Minibinder design against a bacterial DUF6922 domain-containing protein

Target sequence: MDKNLKILKELFWDYEWSSVLEKIDSPFVIARVLEIGDEEQVKTLEKAIGKRKVRRFLKKYGRRFLSEMSYNFWIYCYETNKKTQRSYIGNKRSFGRR

Starting minibinder: MSEELREIRRRARRSIERAREIVREARENPGREPGEPLRELKEEFSRFRREVLRARRGGENREELLALEREVEAIALPAALEILRRRR

This is the structural model for those sequences.
């Protein structure tokens, strides 16, 4: 279980990793991953804490904890893809790899 | 200026140039899904922000790094809002 979360460790170079894991669903941790994490890292967080917690973070804390750029992006993703299999993952490879 | 700061400035310029290109391509291809160019902008912005945050852990060049972050976001955010407006 925690093995899957280790790919997030590199995003928290400035904190004790055990403290991050203890508070994996905190607004700070969610914000860091959404702000600078790649697609795999965001998917890993979402899988660990559930889509509902990420949506709740965006609604309650998103404007305060995210840059405006990231906030607008993630609001778009979660509003257009309420139950989705196609939110922010995978499509990049089909567009730019020719 | 330090070599690290010079590299981050080069990355900032590349991010700005990429953001402008993404907007131009979106304008030229109005049938394209708006989420695609928006995702590209977010990836460029996130990559740049990660580089700045890593550089800031040393404490050097804090004011210059903050200025670069603001400069990149000043281009990327209007680009994102334009793409979002076009979906409607």
């Amino acid at each position: 279980m925690d093995k899957n979360l280790k790919i997030l460790k590199e995003l928290f170079w400035d904190y004790e990793w055990s403290s991050v894991l203890e508070k994996i669903d905190s607004p700070f941790v969610i914000a860091r991953v959404l702000e600078i994490g790649d697609e795999e890292q965001v998917k890993t967080l979402e899988k660990a804490i559930g889509k509902r917690k990420v949506r709740r973070f965006l609604k309650k804390y998103g404007r305060r904890f995210l840059s405006e750029m990231s906030y607008n992006f993630w609001i778009y993703c979660y509003e257009t893809n309420k139950k989705t299999q196609r939110s922010y993952i995978g499509n990049k490879r089909s567009f730019g790899r020719r | 200026m330090s070599e690290e700061l010079r590299e981050i400035r080069r990355r900032a310029r590349r991010s700005i140039e990429r953001a402008r290109e993404i907007v131009r391509e979106a304008r030229e291809n109005p049938g394209r899904e708006p989420g695609e160019p928006l995702r590209e902008l977010k990836e460029e912005f996130s990559r740049f922000r990660r580089e700045v945050l890593r550089a800031r852990r040393g404490g050097e060049n804090r004011e210059e790094l903050l200025a670069l972050e603001r400069e990149v976001e000043a281009i990327a955010l209007p680009a994102a809002l334009e793409i979002l407006r076009r979906r409607r």

All structures and statements about binding here come from computation, and none from experiment.

Step 1 combined four mutations in the binder's second helix: Leu41→Met, Ser46→Thr, Arg49→Lys and Leu53→Asp. On the target, Leu41 had touched Met69, Ser46 had met Ile36 and hydrogen-bonded to the Glu35 backbone, Arg49 had formed a salt bridge with Glu35, and Leu53 had rested on Trp13 and Ile36. The variant was expected to be a far weaker binder than the start and was dropped. It could not be placed reliably on the target. Putting a charged aspartate against a hydrophobic patch may have been costly, but no mutation was isolated.

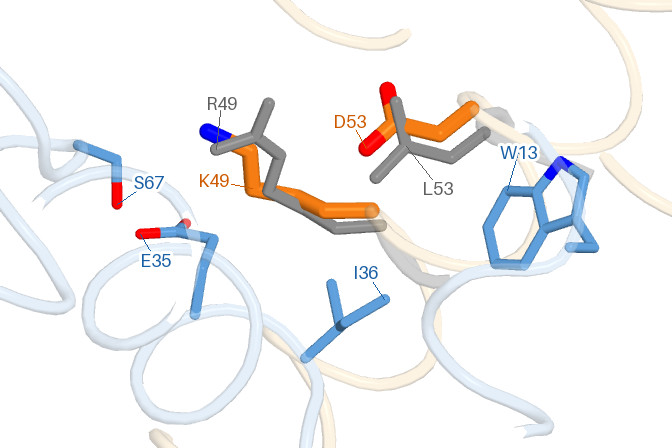
Arg49→Lys and Leu53→Asp, overlaid on the earlier pose near target Trp13, Glu35, Ile36 and Ser67, with old side chains gray, new ones orange and target residues blue. Dashes in these pictures mark polar contacts in a single prediction; some don't hold up in repeat predictions, and the text doesn't count them.

Step 2, Lys42→Phe, replaced a lysine that lay along the target's Ser70, Phe73 and Trp74 and hydrogen-bonded to the backbone of Leu34 and Glu35. The mutation was predicted to destabilize the complex and was rejected. The ring kept the packing but could not donate hydrogen bonds, which probably explained the loss.

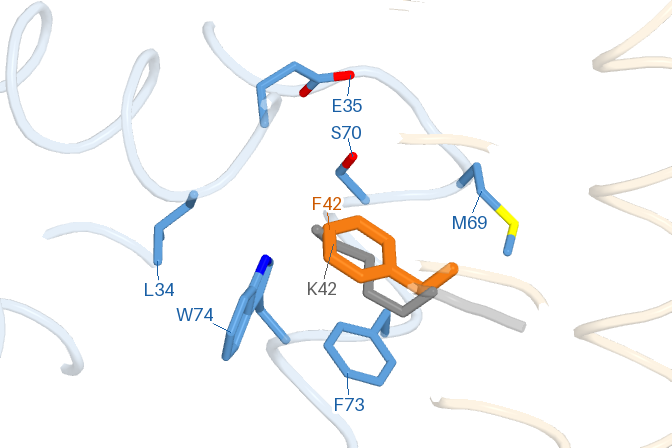
Lys42→Phe among target Leu34, Glu35, Ser70, Phe73 and Trp74.

Step 3 tried Leu53→Met alone, at the contact with the target's Trp13 and Ile36. Predicted affinity hardly moved, and leucine stayed. Methionine touched both residues and also Arg32, so either nonpolar chain seemed to suit the patch.

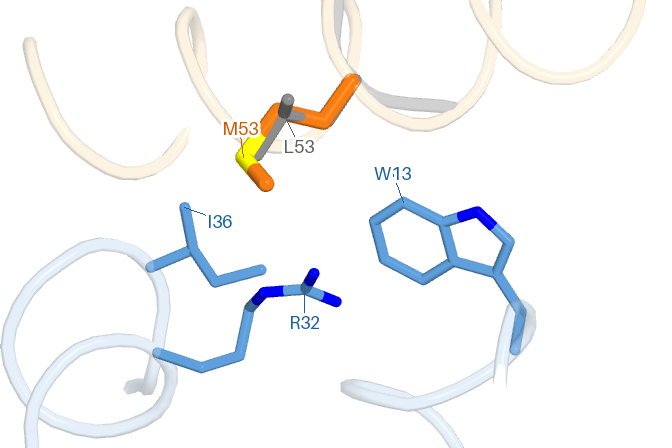
Leu53→Met beside target Trp13, Arg32 and Ile36.

In step 4, Arg50→Ile changed a second-helix residue that touched the target's Glu10 and Ile36 and formed a salt bridge with Glu10. The result was a large predicted loss, and it was discarded. Isoleucine reached only Ile36, suggesting that arginine's length and charge were needed to engage Glu10.

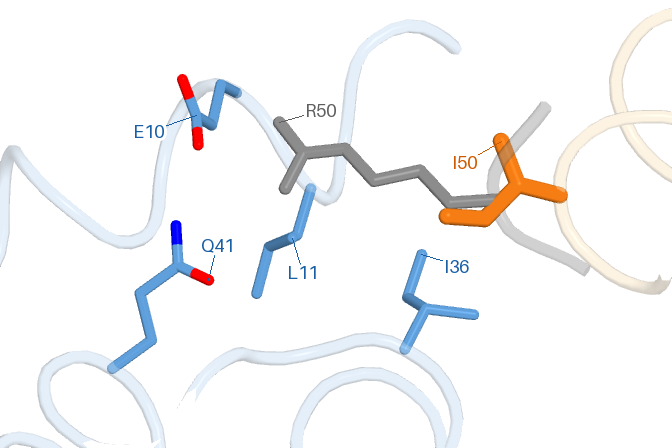
Arg50→Ile near target Glu10, Leu11 and Ile36.

Step 5 made Arg87→Gln in the binder's tail, where arginine leaned on the target's Tyr76. The variant was predicted to bind about as tightly and was not kept. Glutamine found no lasting partner, so this peripheral contact appeared dispensable.

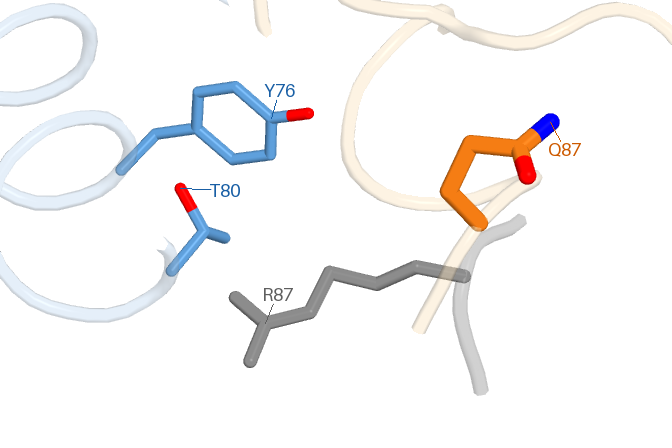
Arg87→Gln near target Tyr76.

Step 6, Glu43→Gln, neutralized a second-helix acid lying close to the target's Glu39. No real change in affinity was predicted, and the start remained the running best. The like-charge pairing disappeared, but glutamine formed no stable contact, and relieving the repulsion was apparently worth little by itself.

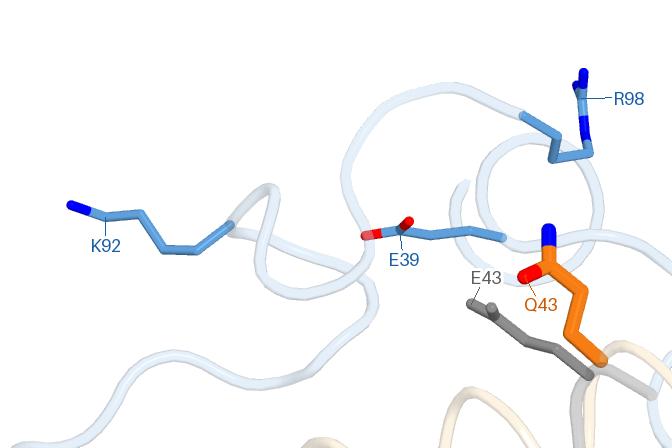
Glu43→Gln near target Glu39.

Step 7 brought together Glu43→Asp, Leu53→Arg, Arg57→Asn and Ala76→Ile. Besides the contacts of Glu43 and Leu53 described above, Arg57 had grazed the target's Trp13, and Ala76, in the third helix, had grazed its Met69. This design was predicted to bind more weakly and was set aside. Binder Ile76 and Leu77 settled against Met69, Arg49 gained a hydrogen bond to target Ser67, and Asp43 and Asn57 touched little or nothing. Arg53 kept Trp13 but lost Ile36 and sat near the target's Arg32, a repulsion that may have outweighed the new contacts.

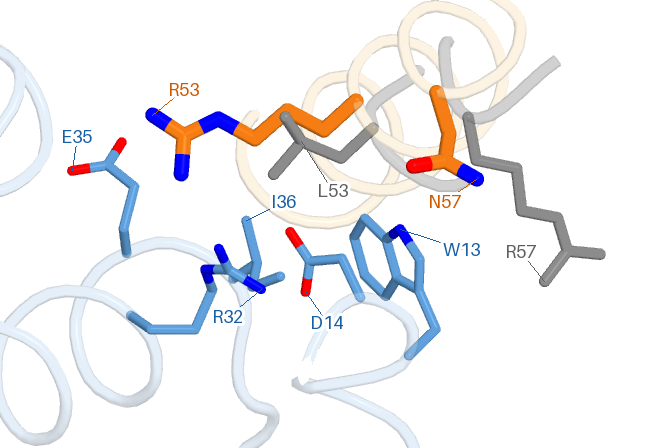
Leu53→Arg and Arg57→Asn near target Trp13, Asp14, Arg32 and Ile36.

Step 8 was Pro78→Ala, at a third-helix position with no persistent target contact. It was expected to enhance affinity and became the running best. Alanine did not touch the target either, but binder Arg57 now met target Asp14, and Ala76 met Met69. The effect was presumably indirect: proline interrupts helical hydrogen bonding, and its removal may have seated the helix better.

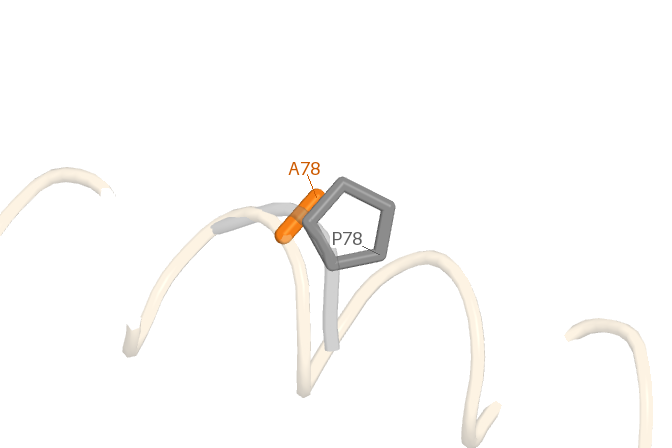
Pro78→Ala, with no target residue close enough to draw.

Step 9 added Ala80→Leu in the same helix, where alanine touched only the target's Met69. The design was predicted to bind more tightly and took over as the running best, carrying Ala78 with it. Leucine reached Met69, Asn72 and Phe73, probably filling a largely nonpolar space that the methyl group had left open.

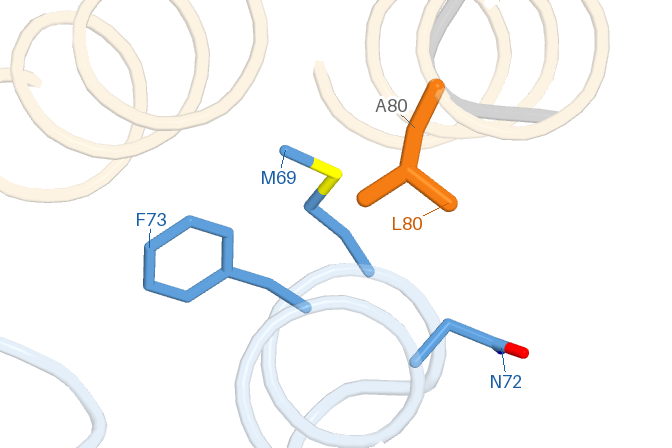
Ala80→Leu against target Met69, Asn72 and Phe73, with the old binder overlaid on the new pose.

Step 10, Ile75→Val, shortened a third-helix side chain that did not engage the target. Predicted binding was essentially unchanged, and the mutation was left out. Valine made no contact either, and binder Arg57 slipped off target Trp13 at no evident cost.

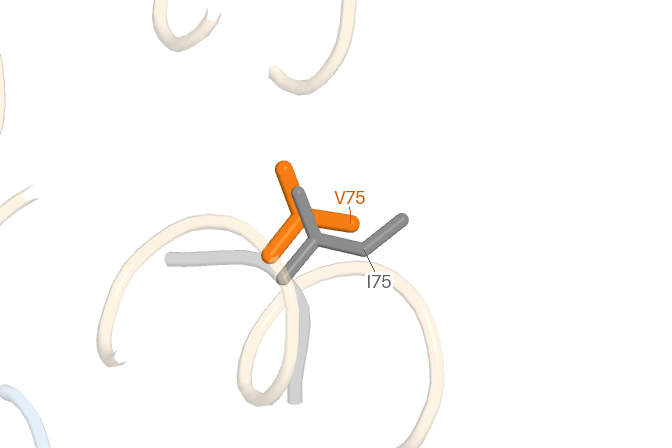
Ile75→Val, with no target residue near enough to show.

Step 11 comprised Ser46→Val, Leu77→Tyr, Leu81→His and Leu84→Asp. Ser46 had bonded to the target's Glu35 backbone and touched Ile36, while the three third-helix leucines had met target Glu68, Asn72 (only lightly) and Tyr76, respectively. The set was expected to reduce affinity sharply and was rejected. The binder shifted, Val46 lacked the hydrogen bond, His81 lost touch, and Asp84 left Tyr76, although Tyr77 still met Glu68. Binder Arg50 gave up its packing against target Glu10 and bonded to Gln41 and the Ile36 backbone, while Leu38 and Phe45 each lost a contact. Losing both a polar anchor and hydrophobic cover was a plausible cause, though their shares could not be separated.

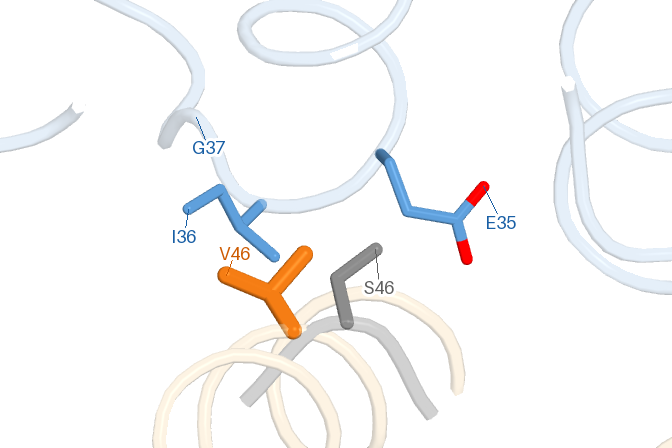
Ser46→Val beside target Glu35, Ile36 and Gly37.

Step 12 tried Lys42→Leu, at the residue bridging the target's Leu34 and Glu35 backbone and its aromatic pair, Phe73 and Trp74. The variant was expected to be a much weaker binder than the running best, so lysine stayed. Leucine kept the aromatic contacts but lost Ser70 and both hydrogen bonds. As with phenylalanine, nonpolar packing seemed a poor substitute for bonding to the backbone.

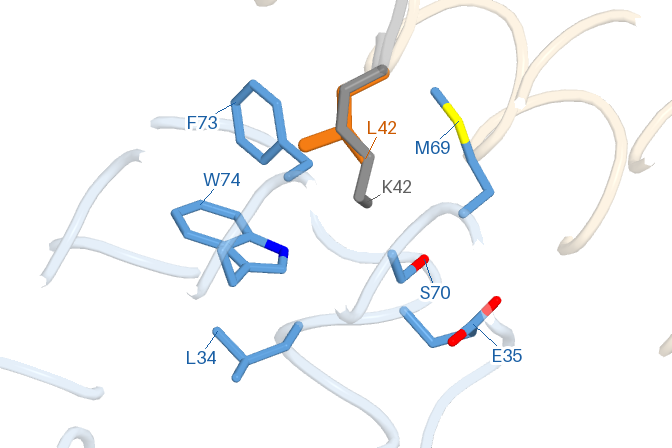
Lys42→Leu among target Leu34, Glu35, Ser70, Phe73 and Trp74.

Step 13 combined Glu43→Arg, Phe45→Tyr, Arg54→Phe and Ile75→Val. In the running best, Glu43 and Ile75 had no regular partners, Phe45 lay against the target's Ser67 and Met69, and Arg54 lay against its Trp13. The combination was a predicted gain, and all four mutations were carried forward. Arg43 formed a salt bridge with target Glu39, Tyr45 hydrogen-bonded to Ser67 while keeping Met69, and Phe54 rested on Trp13. Binder Leu77 also picked up Met69 and Asn72. Val75 had been neutral alone, so the other three probably supplied the benefit, though none could be credited individually.

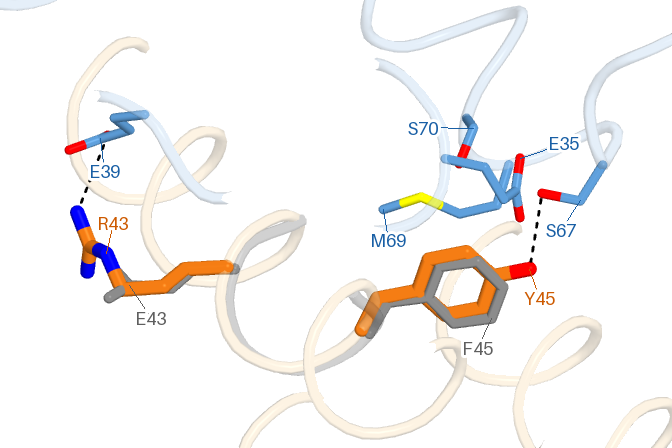
Phe45→Tyr and Glu43→Arg near target Glu39, Ser67 and Met69.

Step 14 introduced Glu33→Asp, Pro34→Thr, Arg49→Leu and Arg88→Asp. The binder's loop residues Glu33 and Arg88 had been clear of the target, Pro34 had brushed its Tyr76, and Arg49 had paired with its Glu35. The complex was predicted to be about equally stable, and none of the four was adopted. Of the new residues only Leu49 touched the target, lying against Glu35 without the salt bridge. Binder Arg39 gained a salt bridge to target Glu39 and Arg87 a hydrogen bond to Tyr76, which may have compensated.

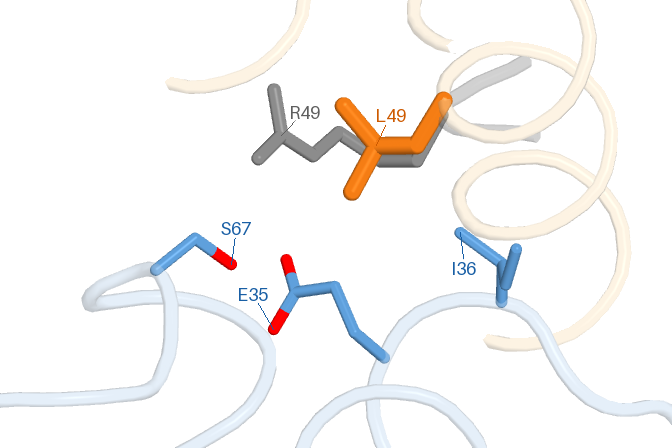
Arg49→Leu near target Glu35, Ile36 and Ser67.

Step 15, Leu38→Thr, altered a residue early in the second helix that touched the target's Phe73 and Tyr76. Little difference in binding was predicted, and leucine was retained. Threonine kept only Phe73, which suggested some tolerance for a smaller, more polar side chain.

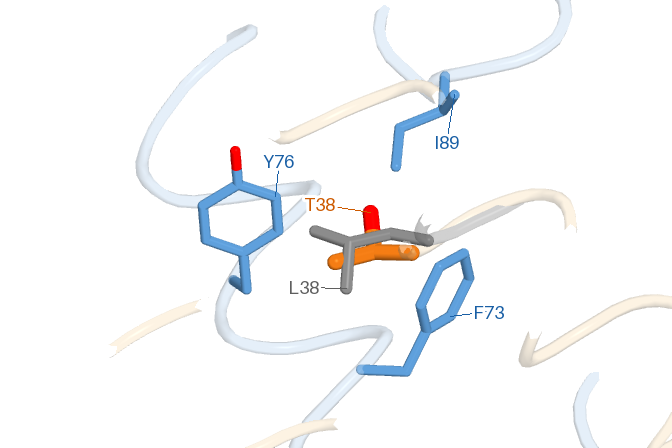
Leu38→Thr beside target Phe73 and Tyr76.

Step 16 was Lys42→Arg. The lysine still bonded to the target's Leu34 and Glu35 backbone and now lay against Met69 as well as Ser70, Phe73 and Trp74. The mutation was expected to leave affinity about the same and was not taken up. Arginine bonded to the backbone of Leu34 and Gly37 and kept both aromatic contacts, although binder Ser46 lost its bond to Glu35. Unlike phenylalanine and leucine, it offered a long chain with a charged, hydrogen-donating tip, which probably explained why it was tolerated.

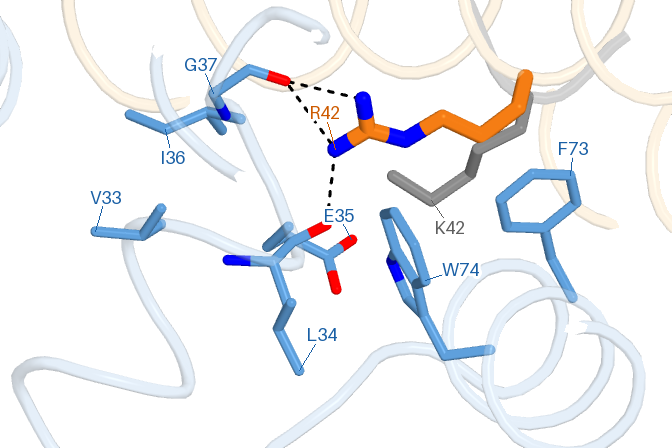
Lys42→Arg near target Leu34, Gly37, Phe73 and Trp74.

In step 17, Ala76→Met enlarged a binder residue touching the target's Met69. Predicted affinity stayed level, and the running best stood. Methionine met only that same partner, and small gains and losses elsewhere may have cancelled.

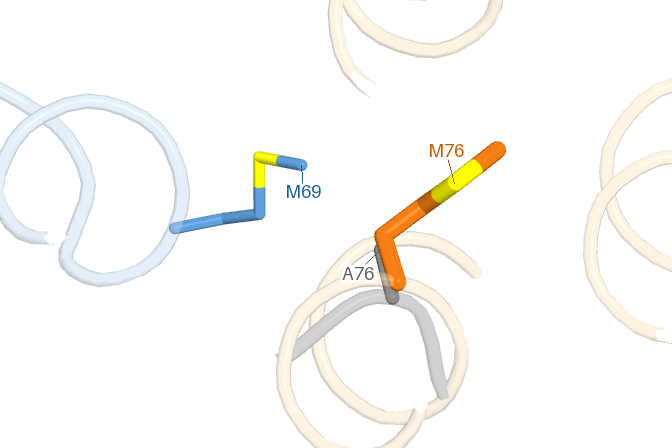
Ala76→Met against target Met69.

The best design overall came from step 13 and carried Glu43→Arg, Phe45→Tyr, Arg54→Phe, Ile75→Val, Pro78→Ala and Ala80→Leu. It was predicted to bind far more tightly than the start, with a confidently modelled interface.

Final minibinder: MSEELREIRRRARRSIERAREIVREARENPGREPGEPLRELKREYSRFRREVLFARRGGENREELLALEREVEAVALAALLEILRRRR

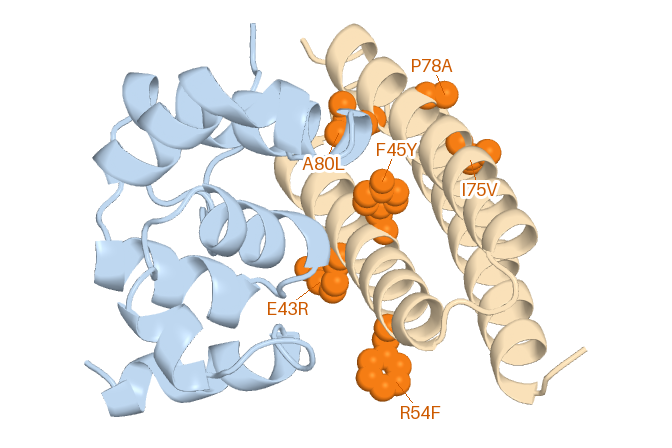
The final complex, with the target pale blue, the binder pale orange and the side chains that differ from the start shown as orange spheres.

The predictions favored a binder with two basic anchors in its second helix: lysine or arginine at 42, bonding to the target backbone around Leu34, and arginine at 50, pairing with target Glu10. In the third helix they favored leucine at 80, against target Met69, Asn72 and Phe73, and alanine over proline at 78. Arg43 facing target Glu39, Tyr45 bonding to Ser67 and Phe54 on Trp13 were favored as a group. The best model also kept binder Ser46 and Glu73 bonded to the target backbone, Leu41 and Leu77 on Met69, Leu84 on Tyr76, and a nonpolar residue at 53 beside Trp13. Binder positions 38, 75, 76 and 87 tolerated the substitutions tried alone. The clearest changes to avoid were nonpolar replacements at 42 and 50. Charged residues at 53 or 84 and β-branched residues at 46 also appeared only in designs predicted to be weaker, though always alongside other mutations.